Side-chain swaps in a nanobody against a cullin neddylation domain

The target was a cullin protein neddylation domain-containing protein from Opisthokonta: MAESSDVLKAVDEDRKYVIQATIVRIMKARKTMKNQALSKRSFQQISQRFAPKIPDIKKAIETLLEKEYIERVDGSKDTFAYVA

The starting nanobody was: QVQLQESGGGLVMTGGSLRLSCAVSGRRILNLAIAWFRQAPGKEREFVSGMRVYDGRTYSADSVKDRFTISRDKTKNTVYLQMNSLKPEDTAVYYCAATYTSDLSDLLDPSNLKYWGQGTQVTVSS

Here is the predicted structure of the unmutated complex.
């Protein structure tokens, strides 16, 4: 049942959740951030646990937009706001 | 969750104009990138025009960029495709599609689009 492929998938899923949780925590504290600043701060904090890939941070932000944890700010270029 | 509904298609003479609408429900368009694709009989779906809704940046295929304009109405949660100077080769089923991305280049490949409408027929006669 638990093969090496299944273990790698479980690690990959755990890392995705860490990235998402980190982004949510940052956004909850800061309320509003530009994409570049959010990505940089997320990269720095996640790096304490594992080496994140920039595309994985991008994908996590897209997932959080879809889940409505964050939203884009109308009229402000590339800015996110936390959804309370 | 995200549902797209196209409208505004029909029969038009060469040189005429149509405006297609893509009404979005379930989610705000502000958070989406939205693109129009078209498919003529026997051909693959092809990219027409796309928009990153939050800032209004657009990109259109070279074959239509001087004639078609994509726009948005955030109040109606709707994206439009204004098609001017229509030609018989514009005849196709037009689809709107959406995904969560900040990269306009992601819109060029239909496999990157998560949500699709049912399509609206545009027929341009001589």
């Amino acid at each position: 049942m638990a093969e090496s492929s299944d273990v790698l998938k479980a690690v990959d899923e755990d890392r995705k959740y860490v990235i998402q949780a980190t982004i949510v925590r940052i956004m909850k504290a800061r309320k509003t951030m530009k994409n570049q600043a959010l990505s940089k701060r997320s990269f720095q904090q996640i790096s304490q646990r594992f080496a994140p890939k920039i595309p994985d941070i991008k994908k996590a932000i897209e997932t959080l937009l879809e889940k409505e944890y964050i939203e884009r700010v109308d009229g402000s270029k590339d800015t996110f706001a936390y959804v309370a | 969750q995200v549902q797209l509904q196209e409208s505004g298609g029909g029969l038009v003479m060469t040189g005429g104009s149509l405006r297609l609408s893509c009404a979005v429900s379930g989610r705000r368009i502000l958070n989406l990138a939205i693109a129009w694709f078209r498919q003529a009989p026997g051909k693959e779906r092809e990219f027409v025009s796309g928009m990153r809704v939050y800032d209004g940046r657009t990109y259109s295929a070279d074959s239509v960029k001087d004639r078609f304009t994509i726009s948005r109405d955030k109040t109606k949660n709707t994206v439009y495709l204004q098609m001017n100077s229509l030609k018989p080769e514009d005849t196709a089923v037009y689809y709107c599609a959406a995904t969560y991305t900040s990269d306009l280049s992601d819109l060029l490949d239909p496999s990157n689009l998560k949500y699709w409408g049912q399509g609206t027929q545009v027929t341009v006669s001589s």

Residues are numbered sequentially along each chain, not by an antibody scheme. Every structure and binding effect described here was computed rather than measured.

The nanobody sat across a largely acidic helix, strand and loops. In CDR1, Arg27 and Arg28 paired with target Glu68 and Glu71, while Leu30 and Asn31 met target Arg72, as did Tyr54 of CDR2. Framework Lys74 paired with target Asp74. CDR3 covered the helix, with Tyr100 on target Leu65 and Glu66, Asp103 and Asp106 at target Lys58, and Lys114 and Tyr115 at target Glu66. Each mutant was built on the template, the best design so far, and all swaps were in the nanobody.

1. The first mutant had serine in place of Arg57, a CDR2 residue without steady target contact, and phenylalanine in place of Tyr100, which lay against target Leu65 and Glu66. With both in place, predicted binding rose, and this became the template. Ser57 made no steady contact, Phe100 also reached target Glu62, and the nanobody's Lys114 now rested against Glu66. Losing the hydroxyl may have let the ring settle on the helix, though neither swap was tested alone.

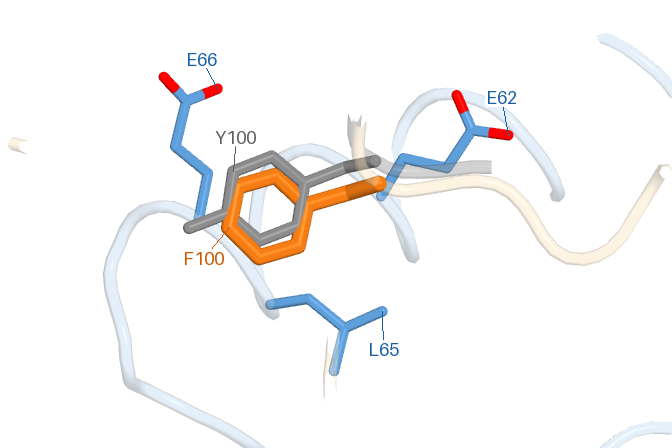
Phenylalanine in place of Tyr100 beside target Glu62, Leu65 and Glu66, with the old side chain gray, the new one orange and target residues blue. These views use one predicted model apiece and draw its polar contacts as dashes; some don't hold up in repeat predictions, and the text doesn't count them.

2. Histidine went in place of Gly26, which grazed target Glu68, and threonine in place of Tyr54, which lay on target Arg72 and Asp78 and hydrogen-bonded to the latter. This mutant was predicted to perform far worse than the template. No reliable binding position emerged. Threonine probably could not fill the ring's space, although replacing a flexible glycine could also have strained CDR1.

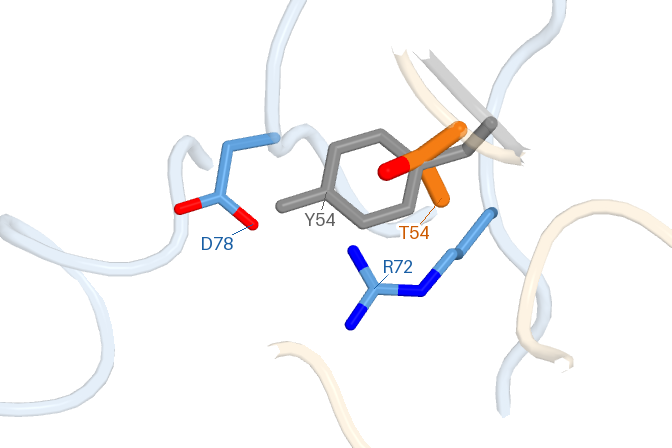
Threonine in place of Tyr54, overlaid on the template's pose with target Arg72 and Asp78.

3. Serine went in place of Asp109, a CDR3 residue with no steady partner on the target. Predicted binding persisted essentially unchanged, and the template was kept. Ser109 found no partner either, suggesting that this charge mattered little.

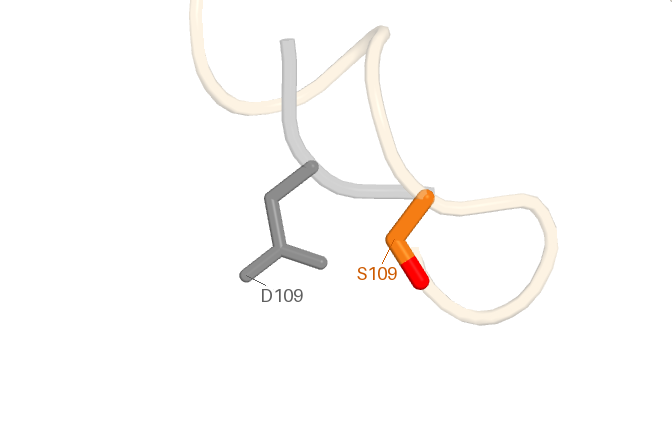
Serine in place of Asp109, with no target residue near enough to draw.

4. Glutamine went in place of Asn31, which touched target Glu71 and hydrogen-bonded to the backbone of Arg72. With this swap, predicted binding fell sharply. The complex could not be modelled with confidence. A backbone partner has little freedom to move, so one extra methylene may have carried the amide past it.

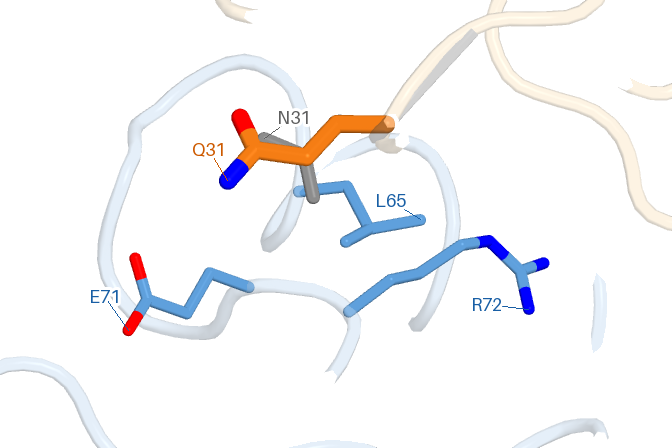
Glutamine in place of Asn31, overlaid on the template's pose with target Leu65, Glu71 and Arg72.

5. Histidine went in place of Phe100, which covered target Glu62, Leu65 and Glu66. The mutant fared far worse than the template in the prediction, and its placement was uncertain. The smaller, more polar ring was probably a poor cover for the leucine and the glutamates' hydrocarbon stems.

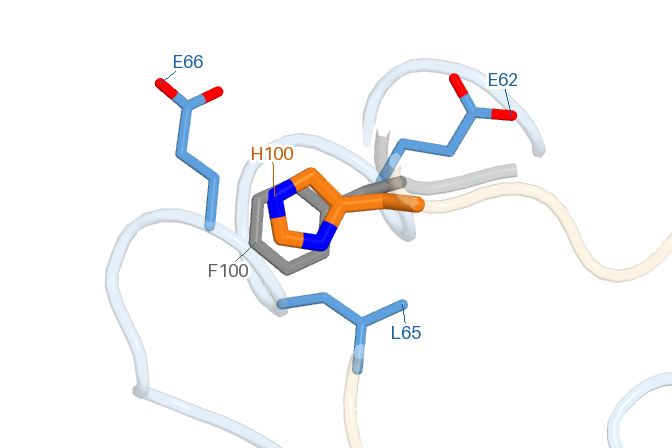
Histidine in place of Phe100, near target Glu62, Leu65 and Glu66.

6. Tryptophan went in place of Arg27, which lay against target Glu68, formed a salt bridge with it, and hydrogen-bonded to the backbone of Leu65 and Glu66. Relative to the template, predicted binding deteriorated. Trp27 leaned on Glu66 and Glu68 without those polar bonds, and the nanobody's Leu30 came off target Arg72. A rigid, neutral ring apparently suited this acidic helix end less than a flexible cation did.

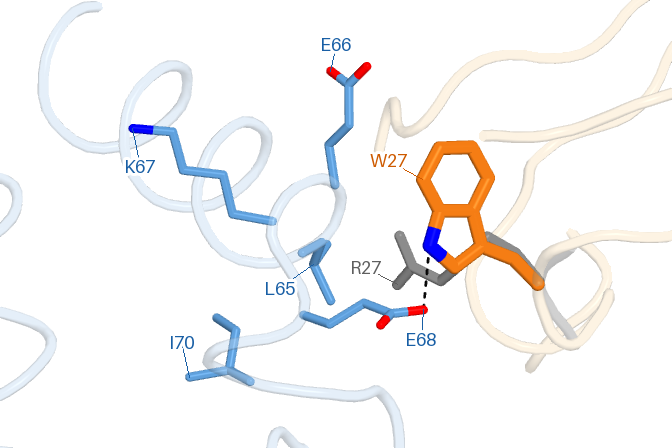
Tryptophan in place of Arg27, near target Leu65, Glu66 and Glu68.

7. The next mutant had glutamine in place of Tyr54, the ring lying on target Arg72 and Asp78. With it in place, predicted binding dropped steeply, and no dependable pose was found. Glutamine can still hydrogen-bond, so the likelier loss was the broad aromatic face against the arginine.

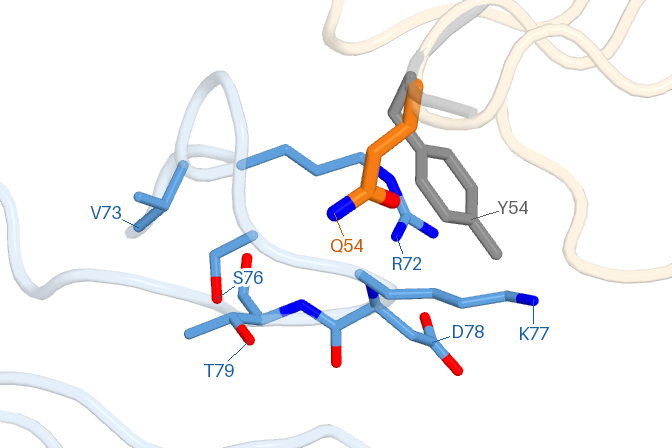
Glutamine in place of Tyr54, overlaid on the template's pose with target residues including Arg72 and Asp78.

8. Serine went in place of Asn31, the backbone partner of target Arg72, and tyrosine in place of Phe100 on the target helix. This mutant was predicted to perform far worse than the template and could not be placed reliably. The starting design had accommodated Tyr100, so suspicion fell mainly on serine, perhaps too short to reach the strand.

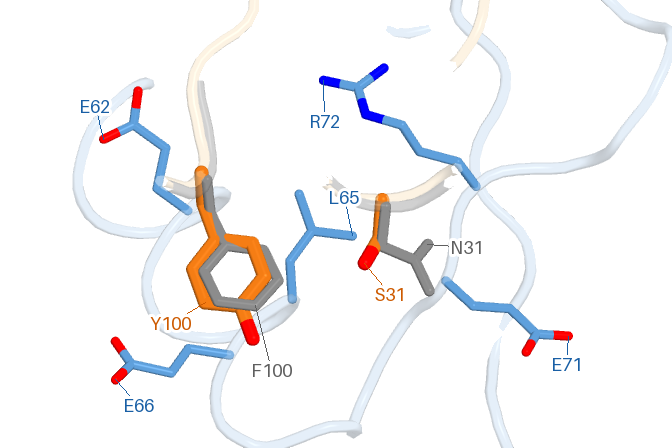
Serine in place of Asn31 and tyrosine in place of Phe100, overlaid on the template's pose with target Glu62, Leu65, Glu66, Glu71 and Arg72.

9. Tyrosine went in place of Arg27, which paired with target Glu68, and lysine in place of Tyr54, which lay on target Arg72 and Asp78. Predicted binding deteriorated severely, leaving no trustworthy pose. Lysine would have set a positive charge beside Arg72 while removing the ring, but the loss of Arg27 may have contributed too.

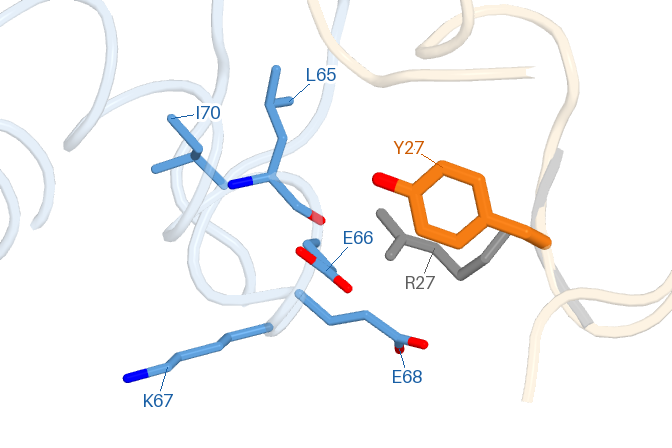
Tyrosine in place of Arg27, overlaid on the template's pose with target Leu65, Glu66 and Glu68.

10. Leucine went in place of Arg28, which formed a salt bridge with target Glu71, and tyrosine in place of Phe100, over target Glu62, Leu65 and Glu66. With these swaps, predicted binding fell a long way, and the docking became uncertain. Leucine cannot pair with a carboxylate, a plausible cause, though its effect was not separated from the tyrosine's.

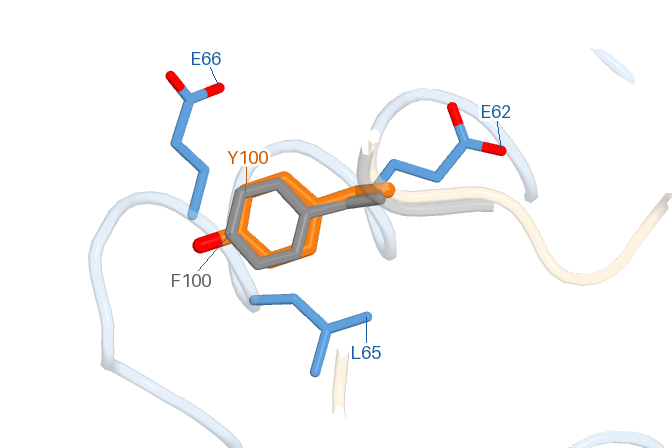
Tyrosine in place of Phe100, overlaid on the template's pose with target Glu62, Leu65 and Glu66.

11. Glutamate went in place of Asp55, a CDR2 residue that brushed target Lys77, and asparagine in place of Asp106, which paired with target Lys58 but sat near the like-charged Glu62. The modelled mutant performed far worse than the template and had no convincing pose. Asparagine would have removed both an attraction and a repulsion, and the contacts did not explain so large a drop.

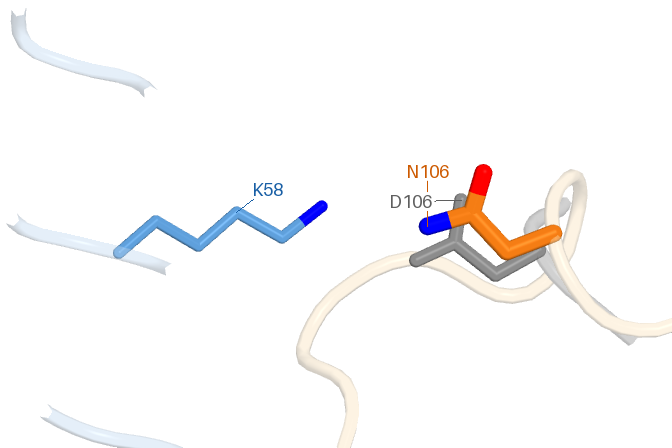
Asparagine in place of Asp106, overlaid on the template's pose with target Lys58.

12. Proline went in place of Asn31, which bonded to the target's Arg72 backbone, and valine in place of CDR3's Ser102, which lightly touched target Asn35, Glu62 and Arg72. Predicted binding deteriorated greatly, with no reliable arrangement of the two chains. Proline cannot donate a hydrogen bond and may have bent CDR1, while valine's share remained unknown.

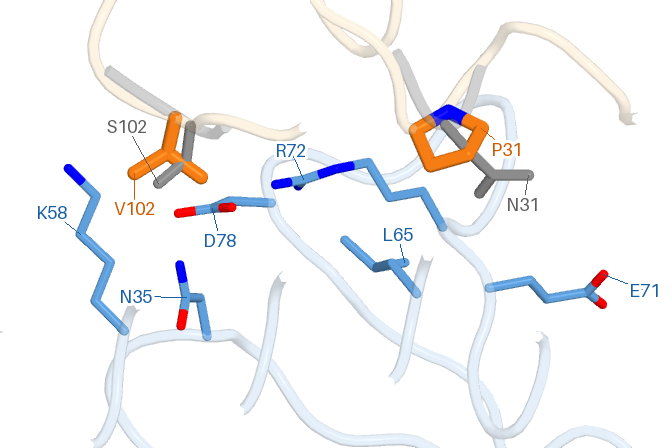
Proline in place of Asn31 and valine in place of Ser102, overlaid on the template's pose with target residues including Leu65, Glu71 and Arg72.

13. Tyrosine went in place of Arg27, the partner of target Glu68, and leucine in place of Asp106, the partner of target Lys58. With both in place, predicted binding fell. Tyr27 lay on Glu66 and Glu68 and bonded to the Glu66 backbone, while Leu106 made no steady contact. Either lost salt bridge could have been responsible. That a pose survived with Tyr27 pointed to Lys54 as the larger problem in mutant 9.

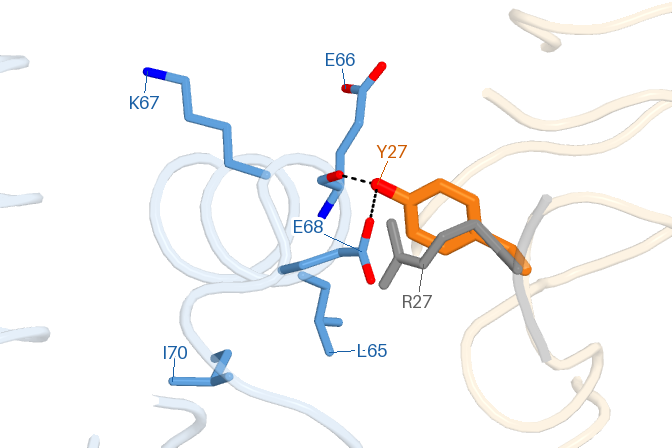
Tyrosine in place of Arg27, near target Leu65, Glu66 and Glu68.

14. Isoleucine went in place of Arg52, a CDR2 residue without steady target contact. This mutant was predicted to perform better than the template and replaced it. Ile52 made no steady contact either, so the interface did not explain the gain. The branched side chain may have supported the neighbouring loops.

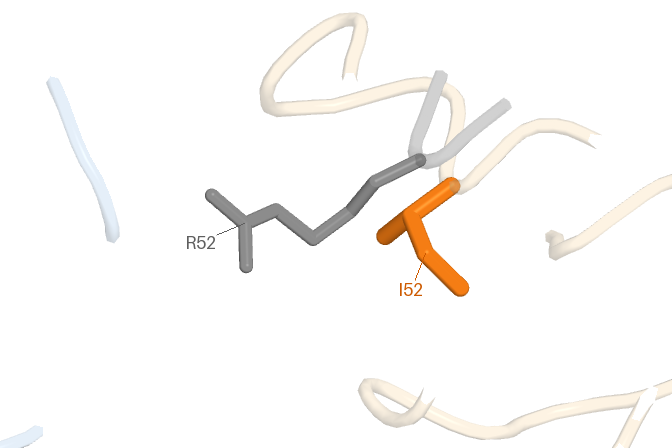
Isoleucine in place of Arg52, with no target residue near enough to draw.

15. Phenylalanine went in place of Leu30, which lay on target Arg72, Val73 and Asp74, and lysine in place of CDR3's Tyr115, which hydrogen-bonded to target Glu66. Predicted binding improved, and both swaps were carried forward. Phe30 covered the same residues, Lys115 made no steady contact, and the nanobody's Arg27 lost its Glu68 salt bridge and Glu66 backbone bond. A broader ring or added positive charge near an acidic surface may have outweighed those losses.

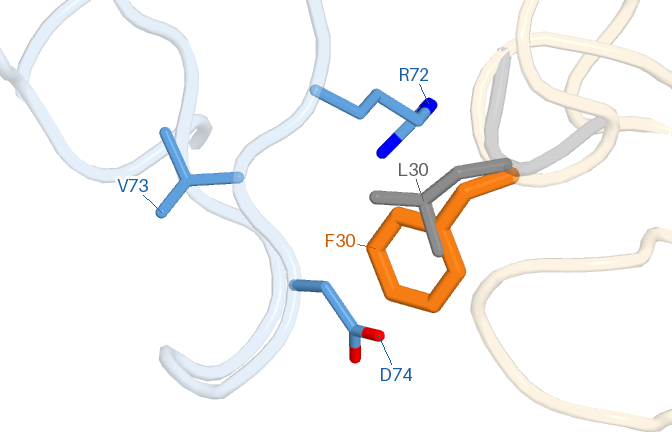
Phenylalanine in place of Leu30, near target Arg72, Val73 and Asp74.

16. Alanine went in place of Phe30, on target Arg72, Val73 and Asp74, and threonine in place of Ser102, which by now made a backbone hydrogen bond with target Glu62. With these in place, predicted binding fell heavily. Ala30 only skimmed Arg72 and Asp74, while Thr102 kept the backbone bond and added another to Glu62. Target Asp74 exchanged its salt bridge with the nanobody's Lys74 for one with Arg28. Lost bulk at position 30 seemed the likelier cause.

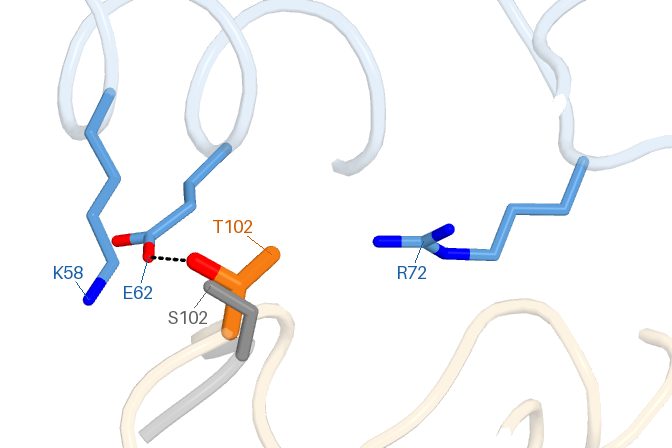
Threonine in place of Ser102, near target Lys58, Glu62 and Arg72.

Mutant 15 was the best overall, carrying Phe30, Ile52, Ser57, Phe100 and Lys115. It was predicted to bind far better than the starting design, with moderate confidence in the modelled interface.

Its sequence was: QVQLQESGGGLVMTGGSLRLSCAVSGRRIFNLAIAWFRQAPGKEREFVSGMIVYDGSTYSADSVKDRFTISRDKTKNTVYLQMNSLKPEDTAVYYCAATFTSDLSDLLDPSNLKKWGQGTQVTVSS

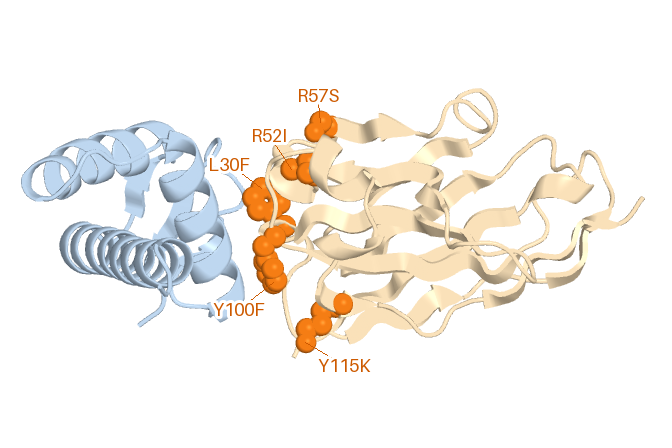
The final complex, with the target pale blue, the nanobody pale orange and side chains that differ from the start as orange spheres.

The predictions favored large rings on the target's exposed surfaces: phenylalanine at nanobody position 100 over Leu65 and Glu66, tyrosine at 54 over Arg72 and Asp78, and a bulky hydrophobe at 30 along Arg72 to Asp74. Position 31 called for asparagine, whose amide reached the target's Arg72 backbone.

Around these, the favored design matched charges, with Arg28 at target Glu71, Lys74 at target Asp74, Lys114 at target Glu66 and Asp103 at target Lys58. Arginine remained preferable at 27, although its salt bridge proved dispensable, and isoleucine was favored at 52, outside the steady contacts. The predictions argued against histidine at 100, an aromatic at 27, a non-aromatic at 54 and replacing Asn31. On evidence from paired swaps only, they also discouraged shrinking residue 30 or neutralizing Arg28 or Asp106.